The target is probable clathrin heavy chain 1 from Bilateria, inferred by orthology to a C. elegans protein.

Target sequence, possibly a single domain: MHVQEGATDAATHNALAKIYIDANNNPERFLKENPYYDSRVVGKYCEKRDPHFAFLAYERGQCDAELVNVSAALCNSSVCIFRLVQEFFLVH

Starting antibody Fv, numbered sequentially along the heavy (H:) and light (L:) chains: VH: QVQLVESGGGVVQPGRSLRLSCAASGFTILVRNMHWVRQAPGKGLEWVAVMIRFTNEADYVDSVKGRFTISRDNSKNTLYLQMNRLRAEDTAVYYCAREVYPPGYYPGYDYVPYIDVWGQGTTVTVSS VL: DIQMTQSPSSLSASVGDRVTITCRASQGISNYLGWYQQKPGKAPKRLIYAASNLESGVPSRFSGSGSGTEFTLTISSVQPEDFVTYYCLQLYSLPLTFGGGTKVEIK

The two are predicted to dock like this:
Amino acid sequence: MHVQEGATDAATHNALAKIYIDANNNPERFLKENPYYDSRVVGKYCEKRDPHFAFLAYERGQCDAELVNVSAALCNSSVCIFRLVQEFFLVH
Amino acid sequence: QVQLVESGGGVVQPGRSLRLSCAASGFTILVRNMHWVRQAPGKGLEWVAVMIRFTNEADYVDSVKGRFTISRDNSKNTLYLQMNRLRAEDTAVYYCAREVYPPGYYPGYDYVPYIDVWGQGTTVTVSS
Amino acid sequence: DIQMTQSPSSLSASVGDRVTITCRASQGISNYLGWYQQKPGKAPKRLIYAASNLESGVPSRFSGSGSGTEFTLTISSVQPEDFVTYYCLQLYSLPLTFGGGTKVEIK
Repeated sequence: MHVQEGATDAATHNALAKIYIDANNNPERFLKENPYYDSRVVGKYCEKRDPHFAFLAYERGQCDAELVNVSAALCNSSVCIFRLVQEFFLVH
Repeated sequence: QVQLVESGGGVVQPGRSLRLSCAASGFTILVRNMHWVRQAPGKGLEWVAVMIRFTNEADYVDSVKGRFTISRDNSKNTLYLQMNRLRAEDTAVYYCAREVYPPGYYPGYDYVPYIDVWGQGTTVTVSS
Repeated sequence: DIQMTQSPSSLSASVGDRVTITCRASQGISNYLGWYQQKPGKAPKRLIYAASNLESGVPSRFSGSGSGTEFTLTISSVQPEDFVTYYCLQLYSLPLTFGGGTKVEIK
């Protein structure tokens, strides 16, 4: 099996994540589905930009302490809390 | 290592109360939906209640609404089930269970929750 | 509420047999279905999540399929440790509901 060189390394995927986030190019899908980026690096990058994106990165990486902190920041807006309810609760 | 340890079960008369505890370690209970599931002797699994992550929202199976209250103490990383007005049909092993989304990505990954960790259970017997 | 109809309630098999267990949901649940194994006196153990994803450490003889309302758990060649009880669980909406269980017994 031959994979593209650099296709799985964190540094490359961290850079891709930042590009998607800076361009606002559907970063939610990338953050949920890409397994190769470093969740703490990308999550921290997102905290200054959009705490919802930080939450997605930390969720995928099971970064509990960071999730607690980011959820407190998201509680400043009922819209942000509503997005969490829609995406992460069992209720459909 | 993620672990759930239930306690507080016992033998009680109908109409009495018990409080079950579920001590969690290896993760932060606030960030996960936490469930109680019970199993009557020789019977199948029945979902009882959920405490919704990041909130104080809860939901219950109809047969226990108004009698049971699920709660969470974040400082103790512990989930509770207050069971009031117990009936014989509440006799069961009670399990604490953690809901997660699977970590990481793999080909065909689905962003769908599941129950990944169960405690060993605590037994509640309601009899005269 | 979503009812999960699990069949059969019990079955008999010999070591090496192919075993198939079915769960049917009373409405569409997409792939929000898990399969769990329970040995007597023990807590349930996860086998499959999202209808078809095999949990790490679970033998490859286990597989799951289905979407929407019809789901199957297959054991391709049943082993002595597999003669226990199996449950499906829908995680699509509250209240969460289990199938009635299937006890797999040695013939």

All structures and binding outcomes here are computer predictions, not measurements.

## Round 1: CDR-H2

What happens with H:F54V? The modelled interface deteriorates, and the starting sequence remains the working design. H:Phe54 rests against target Phe55 and Ser71, whereas the valine variant cannot be placed reliably on the target. Valine is also hydrophobic, but may be too short to reach these helical residues.

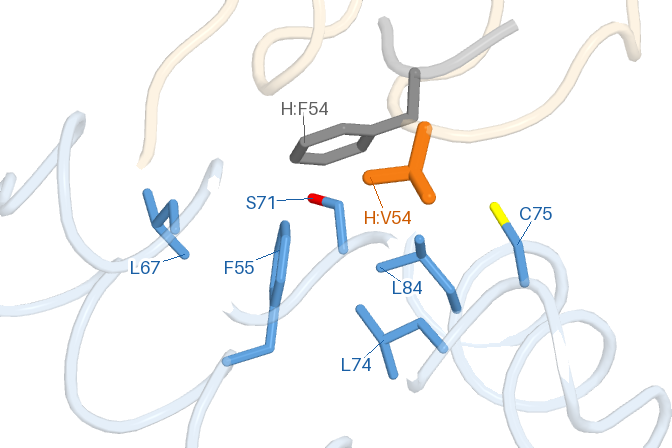
H:F54V near target Phe55, Leu67 and Ser71, with the old side chain gray, the new one orange and the target's residues blue. Only one of the repeated predictions is pictured each time, with dashes for its possible hydrogen bonds; some don't hold up in repeat predictions, and the text doesn't count them.

## Round 2: CDR-H1 and CDR-H3

How does H:V31L+H:P103N fare? Predicted affinity is much lower, and both mutations are dropped. H:Val31 sits against target Asp64 and Leu67, while H:Pro103 only grazes Arg60 and Gln62. The variant has no dependable pose to compare. Leucine might crowd its site, or losing proline might loosen CDR-H3, but the two effects cannot be separated.

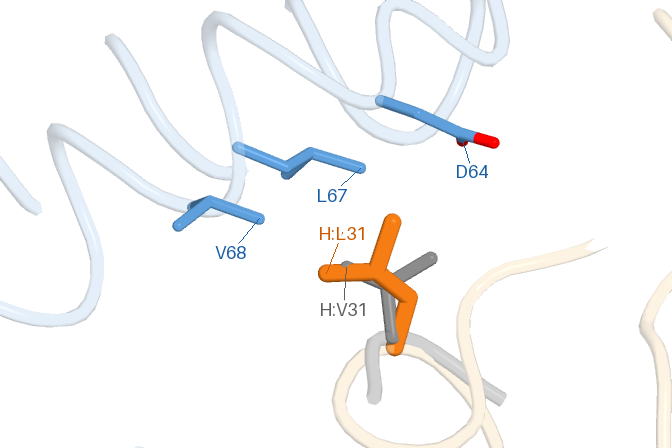
H:V31L beside target Asp64, Leu67 and Val68.

## Round 3: CDR-H1, CDR-H2 and CDR-L3

What does H:T28I+H:N56D+L:L94S do? It is predicted to improve binding, and all three mutations enter the working design. H:Ile28 keeps threonine's backbone hydrogen bond and packing with target Asp64 and also reaches Val68, a natural partner for a nonpolar side chain.

Position H:56 makes no lasting contact before or after, and L:Ser94 gives up leucine's faint touch on target Leu90 and Val91. Elsewhere, H:Arg53 leaves target Phe88 and H:Pro113 leaves Leu90. Isoleucine offers the most visible explanation, but it is not tested alone.

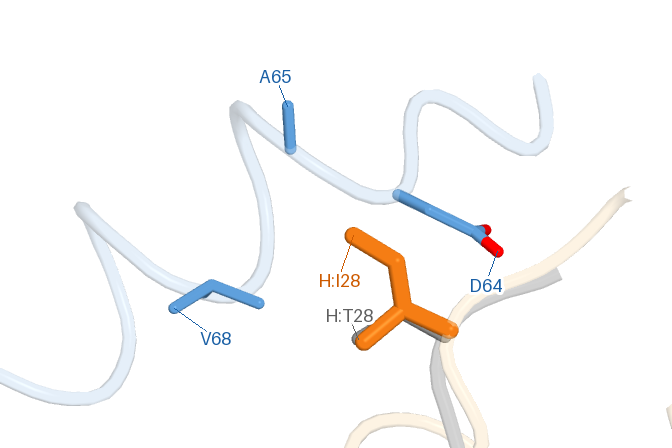
H:T28I with target Asp64, Ala65 and Val68.

## Round 4: CDR-H2 and CDR-L3

What comes of H:R53K+L:L96I? This variant is expected to be a far weaker binder and is set aside. Lysine preserves H:Arg53's salt bridge to target Glu59 but leans on Leu84 instead of Phe89. Position L:96 has no stable contact in either form.

H:Ile52 gains target Leu84, but H:Arg32 loses its bridge to Glu59, H:Leu30 leaves Val68, and H:Gly108 loses its backbone hydrogen bond to Glu33. Arginine's broad, flat tip may organize this region in a way that charge alone cannot, although the light-chain mutation could also contribute.

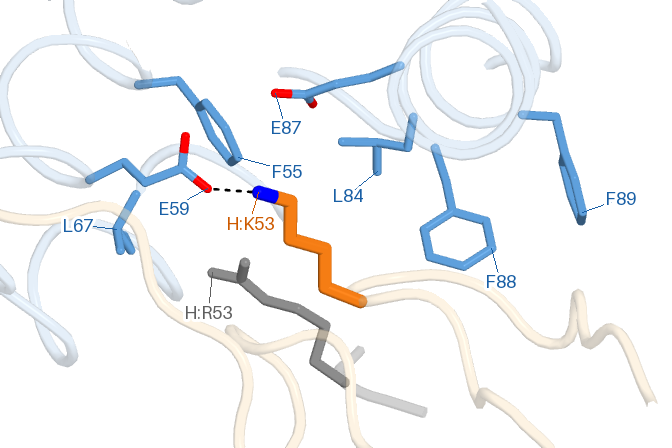
H:R53K among target Glu59, Leu84 and Phe89.

## Round 5: CDR-H2, CDR-H3 and CDR-L3

Where does H:E57Q+H:P103L+L:P95R lead? Predicted affinity is lower, so the working design stands. H:Gln57 meets target Phe89, where glutamate had no steady partner. H:Leu103 lies against target Gly61 and Gln62, replacing proline's glancing contacts, and position L:95 stays unengaged.

H:Tyr111 gains a hydrogen bond to target Glu59, while H:Gly108 loses its bond to Glu33. The added contacts do not explain the decline; removing prolines from two loops may cost useful rigidity.

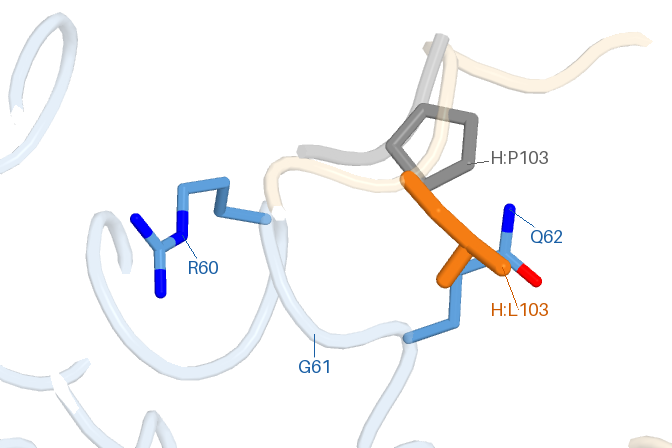
H:P103L next to target Arg60, Gly61 and Gln62.

## Round 6: CDR-H3

What is the effect of H:E99L? The modelled interface improves, and the mutation is carried forward. H:Glu99 has no persistent target contact in the working design, and leucine just brushes target Leu90. Meanwhile H:Arg53 regains target Phe88 and H:Phe54 picks up Val85. With so little direct contact, the benefit may come from removing an unpartnered charge near a hydrophobic surface.

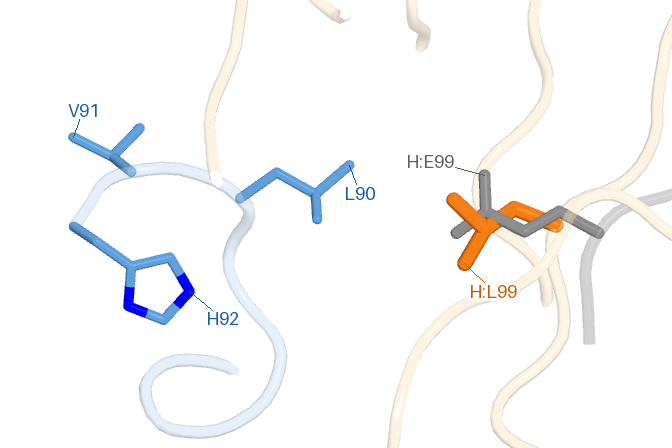
H:E99L near target Leu90, Val91 and His92.

## Round 7: CDR-H1, CDR-H2 and CDR-L3

How does the design respond to H:F27W+H:E57Q+L:S93D? The combination is predicted to be harmful and is not kept. Tryptophan, like phenylalanine, only skims target Asp64. H:Gln57 gains contact with target Val85, and position L:93 trades a faint touch on Leu90 for one on Phe89.

The pose moves: target Phe88 now meets H:His35, H:Val50 and H:Ile52, but loses H:Arg53 and its backbone hydrogen bond with H:Tyr101. H:Phe54 also leaves target Val85. This appears to be a poor exchange, with no single mutation clearly responsible.

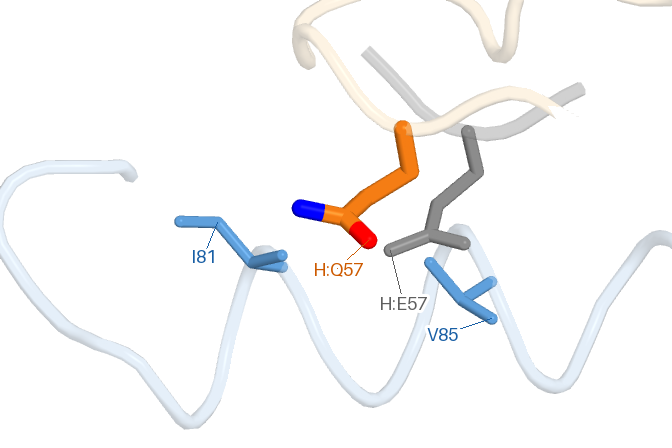
H:E57Q beside target Ile81 and Val85.

## Round 8: CDR-H3 and CDR-L3

What follows from H:P107G+H:G108M+L:L91G? The modelled interface deteriorates sharply, and the mutations are discarded. H:Gly108's backbone hydrogen bond to target Glu33 gives way to methionine lying against Lys32. Light contacts move from target Glu33 to Lys32 at H:107, and from Leu90 to Phe89 at L:91.

The binder repositions, again gathering new residues around target Phe88 while H:Tyr101 loses its bond there. Proline and glycine have unusual backbone preferences, so replacing both plausibly reshapes the loop.

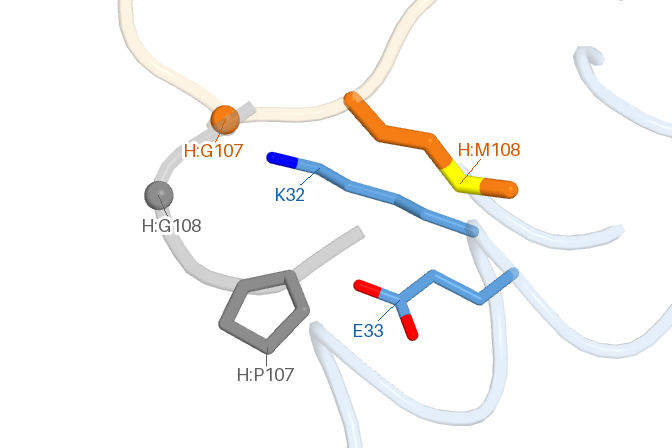
H:G108M and H:P107G near target Lys32 and Glu33, with the old binder laid onto the new pose.

## Round 9: CDR-H3

What about H:Y109H+H:D110E+H:Y111E? These mutations are predicted to impair binding, and none is retained. H:Tyr111 lies against target Lys32, Glu59 and Phe88 and hydrogen-bonds to the Leu56 backbone; glutamate manages only a faint touch on Lys32. H:Glu110 fails to keep aspartate's salt bridge to target Lys32, and H:His109 loses tyrosine's slight contact with Glu33.

H:Tyr105 also leaves target Arg60, and H:Gly108 loses its bond to Glu33. A nearby lysine does not seem enough to make any acid useful: reach and geometry probably matter too.

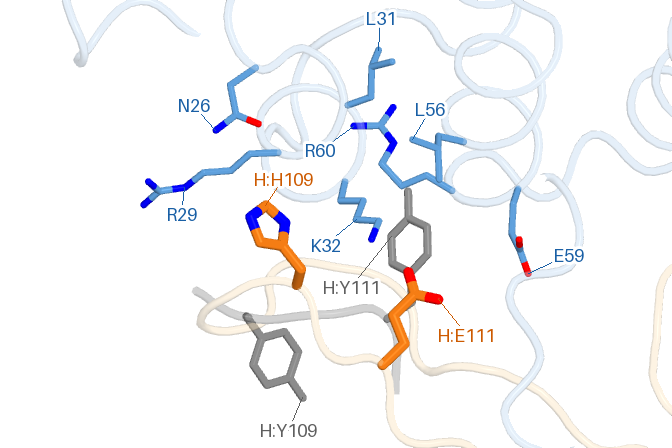
H:Y111E and H:Y109H with target Lys32, Leu56 and Glu59.

## Round 10: CDR-H1 and CDR-H2

What results from H:F27L+H:F54M? The variant is expected to be a stronger binder and becomes the working design. Position H:27 still only grazes target Asp64. H:Phe54 contacts target Phe55, Leu67, Ser71 and Val85, whereas methionine keeps Ser71 and reaches Ala72 and Phe82.

In a shifted pose, H:Ile28 adds target Ala65, H:Ile52 meets Phe82, and H:Asn33 hydrogen-bonds to Glu87. H:Arg53 and H:Tyr111 release target Phe88, and L:Tyr92 releases His92. Methionine may offer the reach valine lacks with more flexibility than phenylalanine, though the gain belongs to the pair.

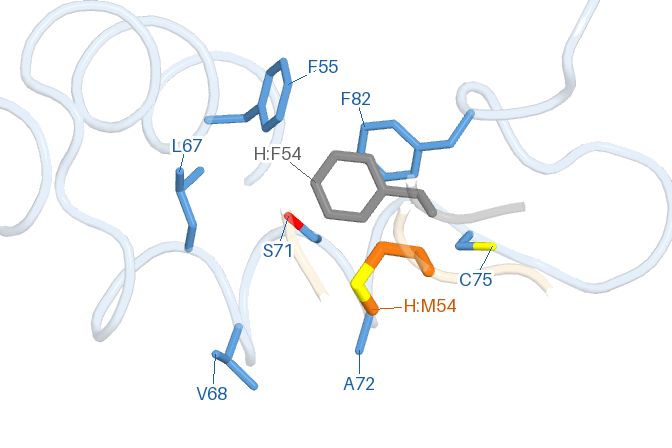
H:F54M among target Phe55, Ser71, Ala72 and Phe82.

## Round 11: CDR-H2

What does H:D59N bring? Predicted affinity falls, so aspartate stays. H:Asp59 rests on target Leu84. Asparagine, whose amide can donate hydrogen bonds, instead bonds to the backbone of target Leu90 and Val91 and leans on Val91.

The pose changes, and L:Ser94 gains a backbone hydrogen bond with target Phe89. H:Ile52 exchanges target Phe82 and Leu84 for Leu90 and Val91, and H:Thr55 leaves Phe82. The new bonds apparently do not repay the lost packing.

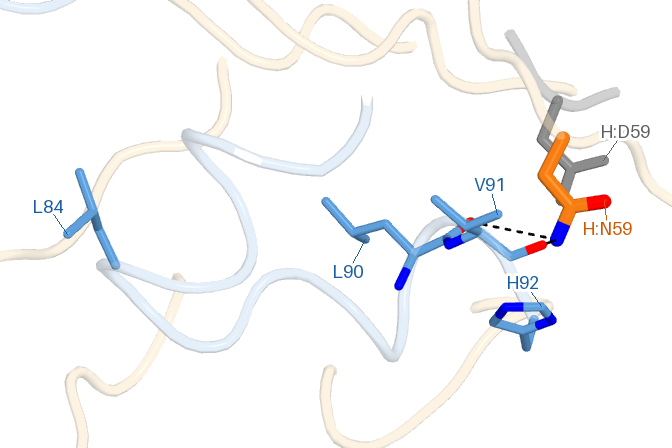
H:D59N near target Leu84, Leu90 and Val91.

## Round 12: All heavy-chain CDRs

How does H:L27F+H:R53F+H:P103S turn out? It is predicted to be very harmful, and the working design is unchanged. No trustworthy pose emerges. Beforehand, H:Leu27 skims target Asp64, H:Pro103 lies against Arg60, and H:Arg53 both contacts Phe55 and Phe82 and forms salt bridges with Glu59 and Glu87. Phenylalanine could suit the aromatic neighbors but cannot pair with the acids, making H:R53F the likeliest, though unproven, cause.

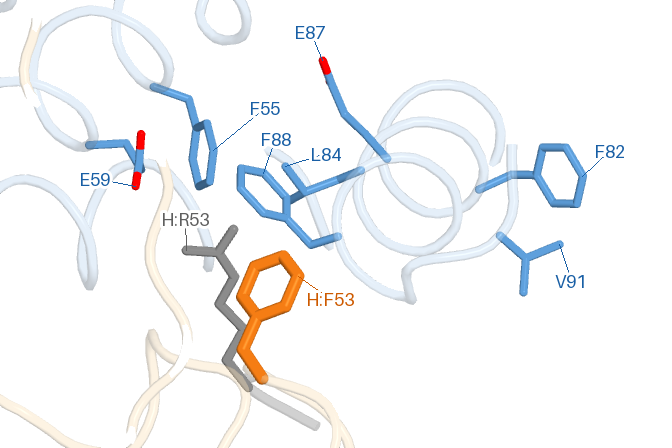
H:R53F amid target Phe55, Glu59, Phe82 and Glu87.

## Round 13: CDR-H1

What changes with H:R32K? The variant is expected to be a weaker binder, and arginine is retained. H:Arg32 forms salt bridges with both target Glu59 and Asp64, while lysine holds only Asp64. H:Ile52 also loses target Phe82 and Leu84, and H:Glu57 loses its hydrogen bond to the Leu84 backbone, although H:Tyr109 gains Arg29. Arginine's branched tip seems better suited to spanning the two acids.

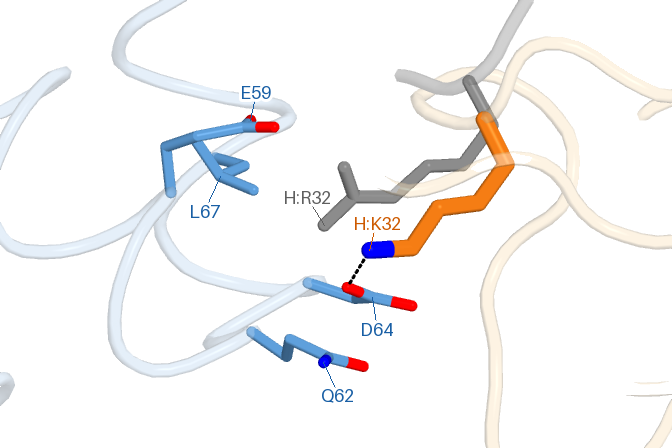
H:R32K with target Glu59 and Asp64.

## Round 14: CDR-H1 and CDR-L1

What is the outcome of H:I28H+L:Y32F? The modelled interface deteriorates, and neither mutation is adopted. Histidine keeps isoleucine's backbone hydrogen bond to target Asp64 and its contacts with Asp64, Ala65 and Val68. L:Phe32 settles against target Leu90, where tyrosine only brushed Phe88 and Phe89.

The binder shifts, separating H:Asn33 from target Glu87, H:Ile52 from Phe82 and H:Met54 from Ala72. These more distant losses may outweigh the new contact.

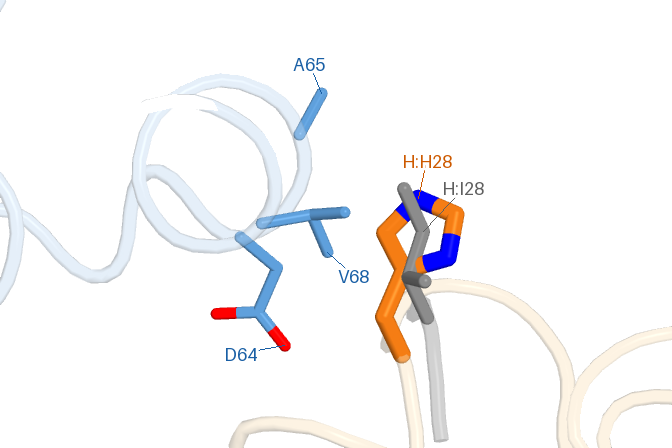
H:I28H beside target Asp64, Ala65 and Val68.

## Round 15: CDR-H1

And H:I28H by itself? It is predicted to impair binding, so isoleucine stays. Its local contacts are again preserved and do not explain the result. H:Met54 gains target Phe55 and Leu84, but H:Asn33 loses Glu87, and H:Ile52 loses Phe82 and Leu84. A polar ring may suit target Ala65 and Val68 less well than an aliphatic side chain, and it could account for the previous round's decline without L:Y32F.

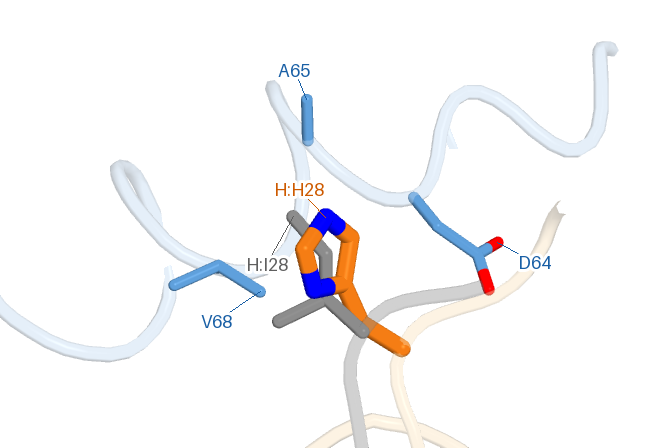
H:I28H as a single mutation, with target Asp64, Ala65 and Val68.

## What does this target want from a binder?

The best design comes from round 10 and carries H:F27L+H:T28I+H:F54M+H:N56D+H:E99L+L:L94S. It has a confidently modelled interface and is expected to be a far stronger binder than the start.

Final sequence: VH: QVQLVESGGGVVQPGRSLRLSCAASGLIILVRNMHWVRQAPGKGLEWVAVMIRMTDEADYVDSVKGRFTISRDNSKNTLYLQMNRLRAEDTAVYYCARLVYPPGYYPGYDYVPYIDVWGQGTTVTVSS VL: DIQMTQSPSSLSASVGDRVTITCRASQGISNYLGWYQQKPGKAPKRLIYAASNLESGVPSRFSGSGSGTEFTLTISSVQPEDFVTYYCLQLYSSPLTFGGGTKVEIK

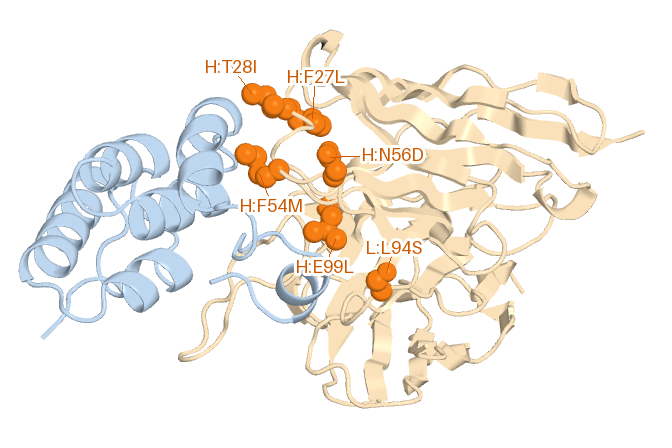
The final complex, with the target pale blue, the binder pale orange and the side chains that differ from the start as orange spheres.

The predictions favor arginines facing the target's acids: H:Arg32 spanning Glu59 and Asp64, and H:Arg53 spanning Glu59 and Glu87. Around them they favor nonpolar side chains, with H:Ile28 and H:Val31 at target Val68, a long, flexible H:Met54 at Ala72 and Phe82, and H:Ile52 at Phe82 and Leu84. Leucine is preferred to glutamate at H:99, and aspartate to asparagine at H:59.

In CDR-H3, the favored design uses H:Tyr101 to hydrogen-bond with target Glu87, H:Gly108 with Glu33 and H:Tyr111 with the Leu56 backbone, while H:Asp110 pairs with Lys32. CDR-L3 covers target Phe88 and Phe89.

The predictions argue against lysine at H:32, valine at H:54 and histidine at H:28. Less certainly, since these changes come only in combinations, they discourage replacing H:Arg53, the loop prolines, H:Gly108 or H:Tyr111. New contacts that come at the expense of packing around target Phe82 and Leu84 are also best avoided.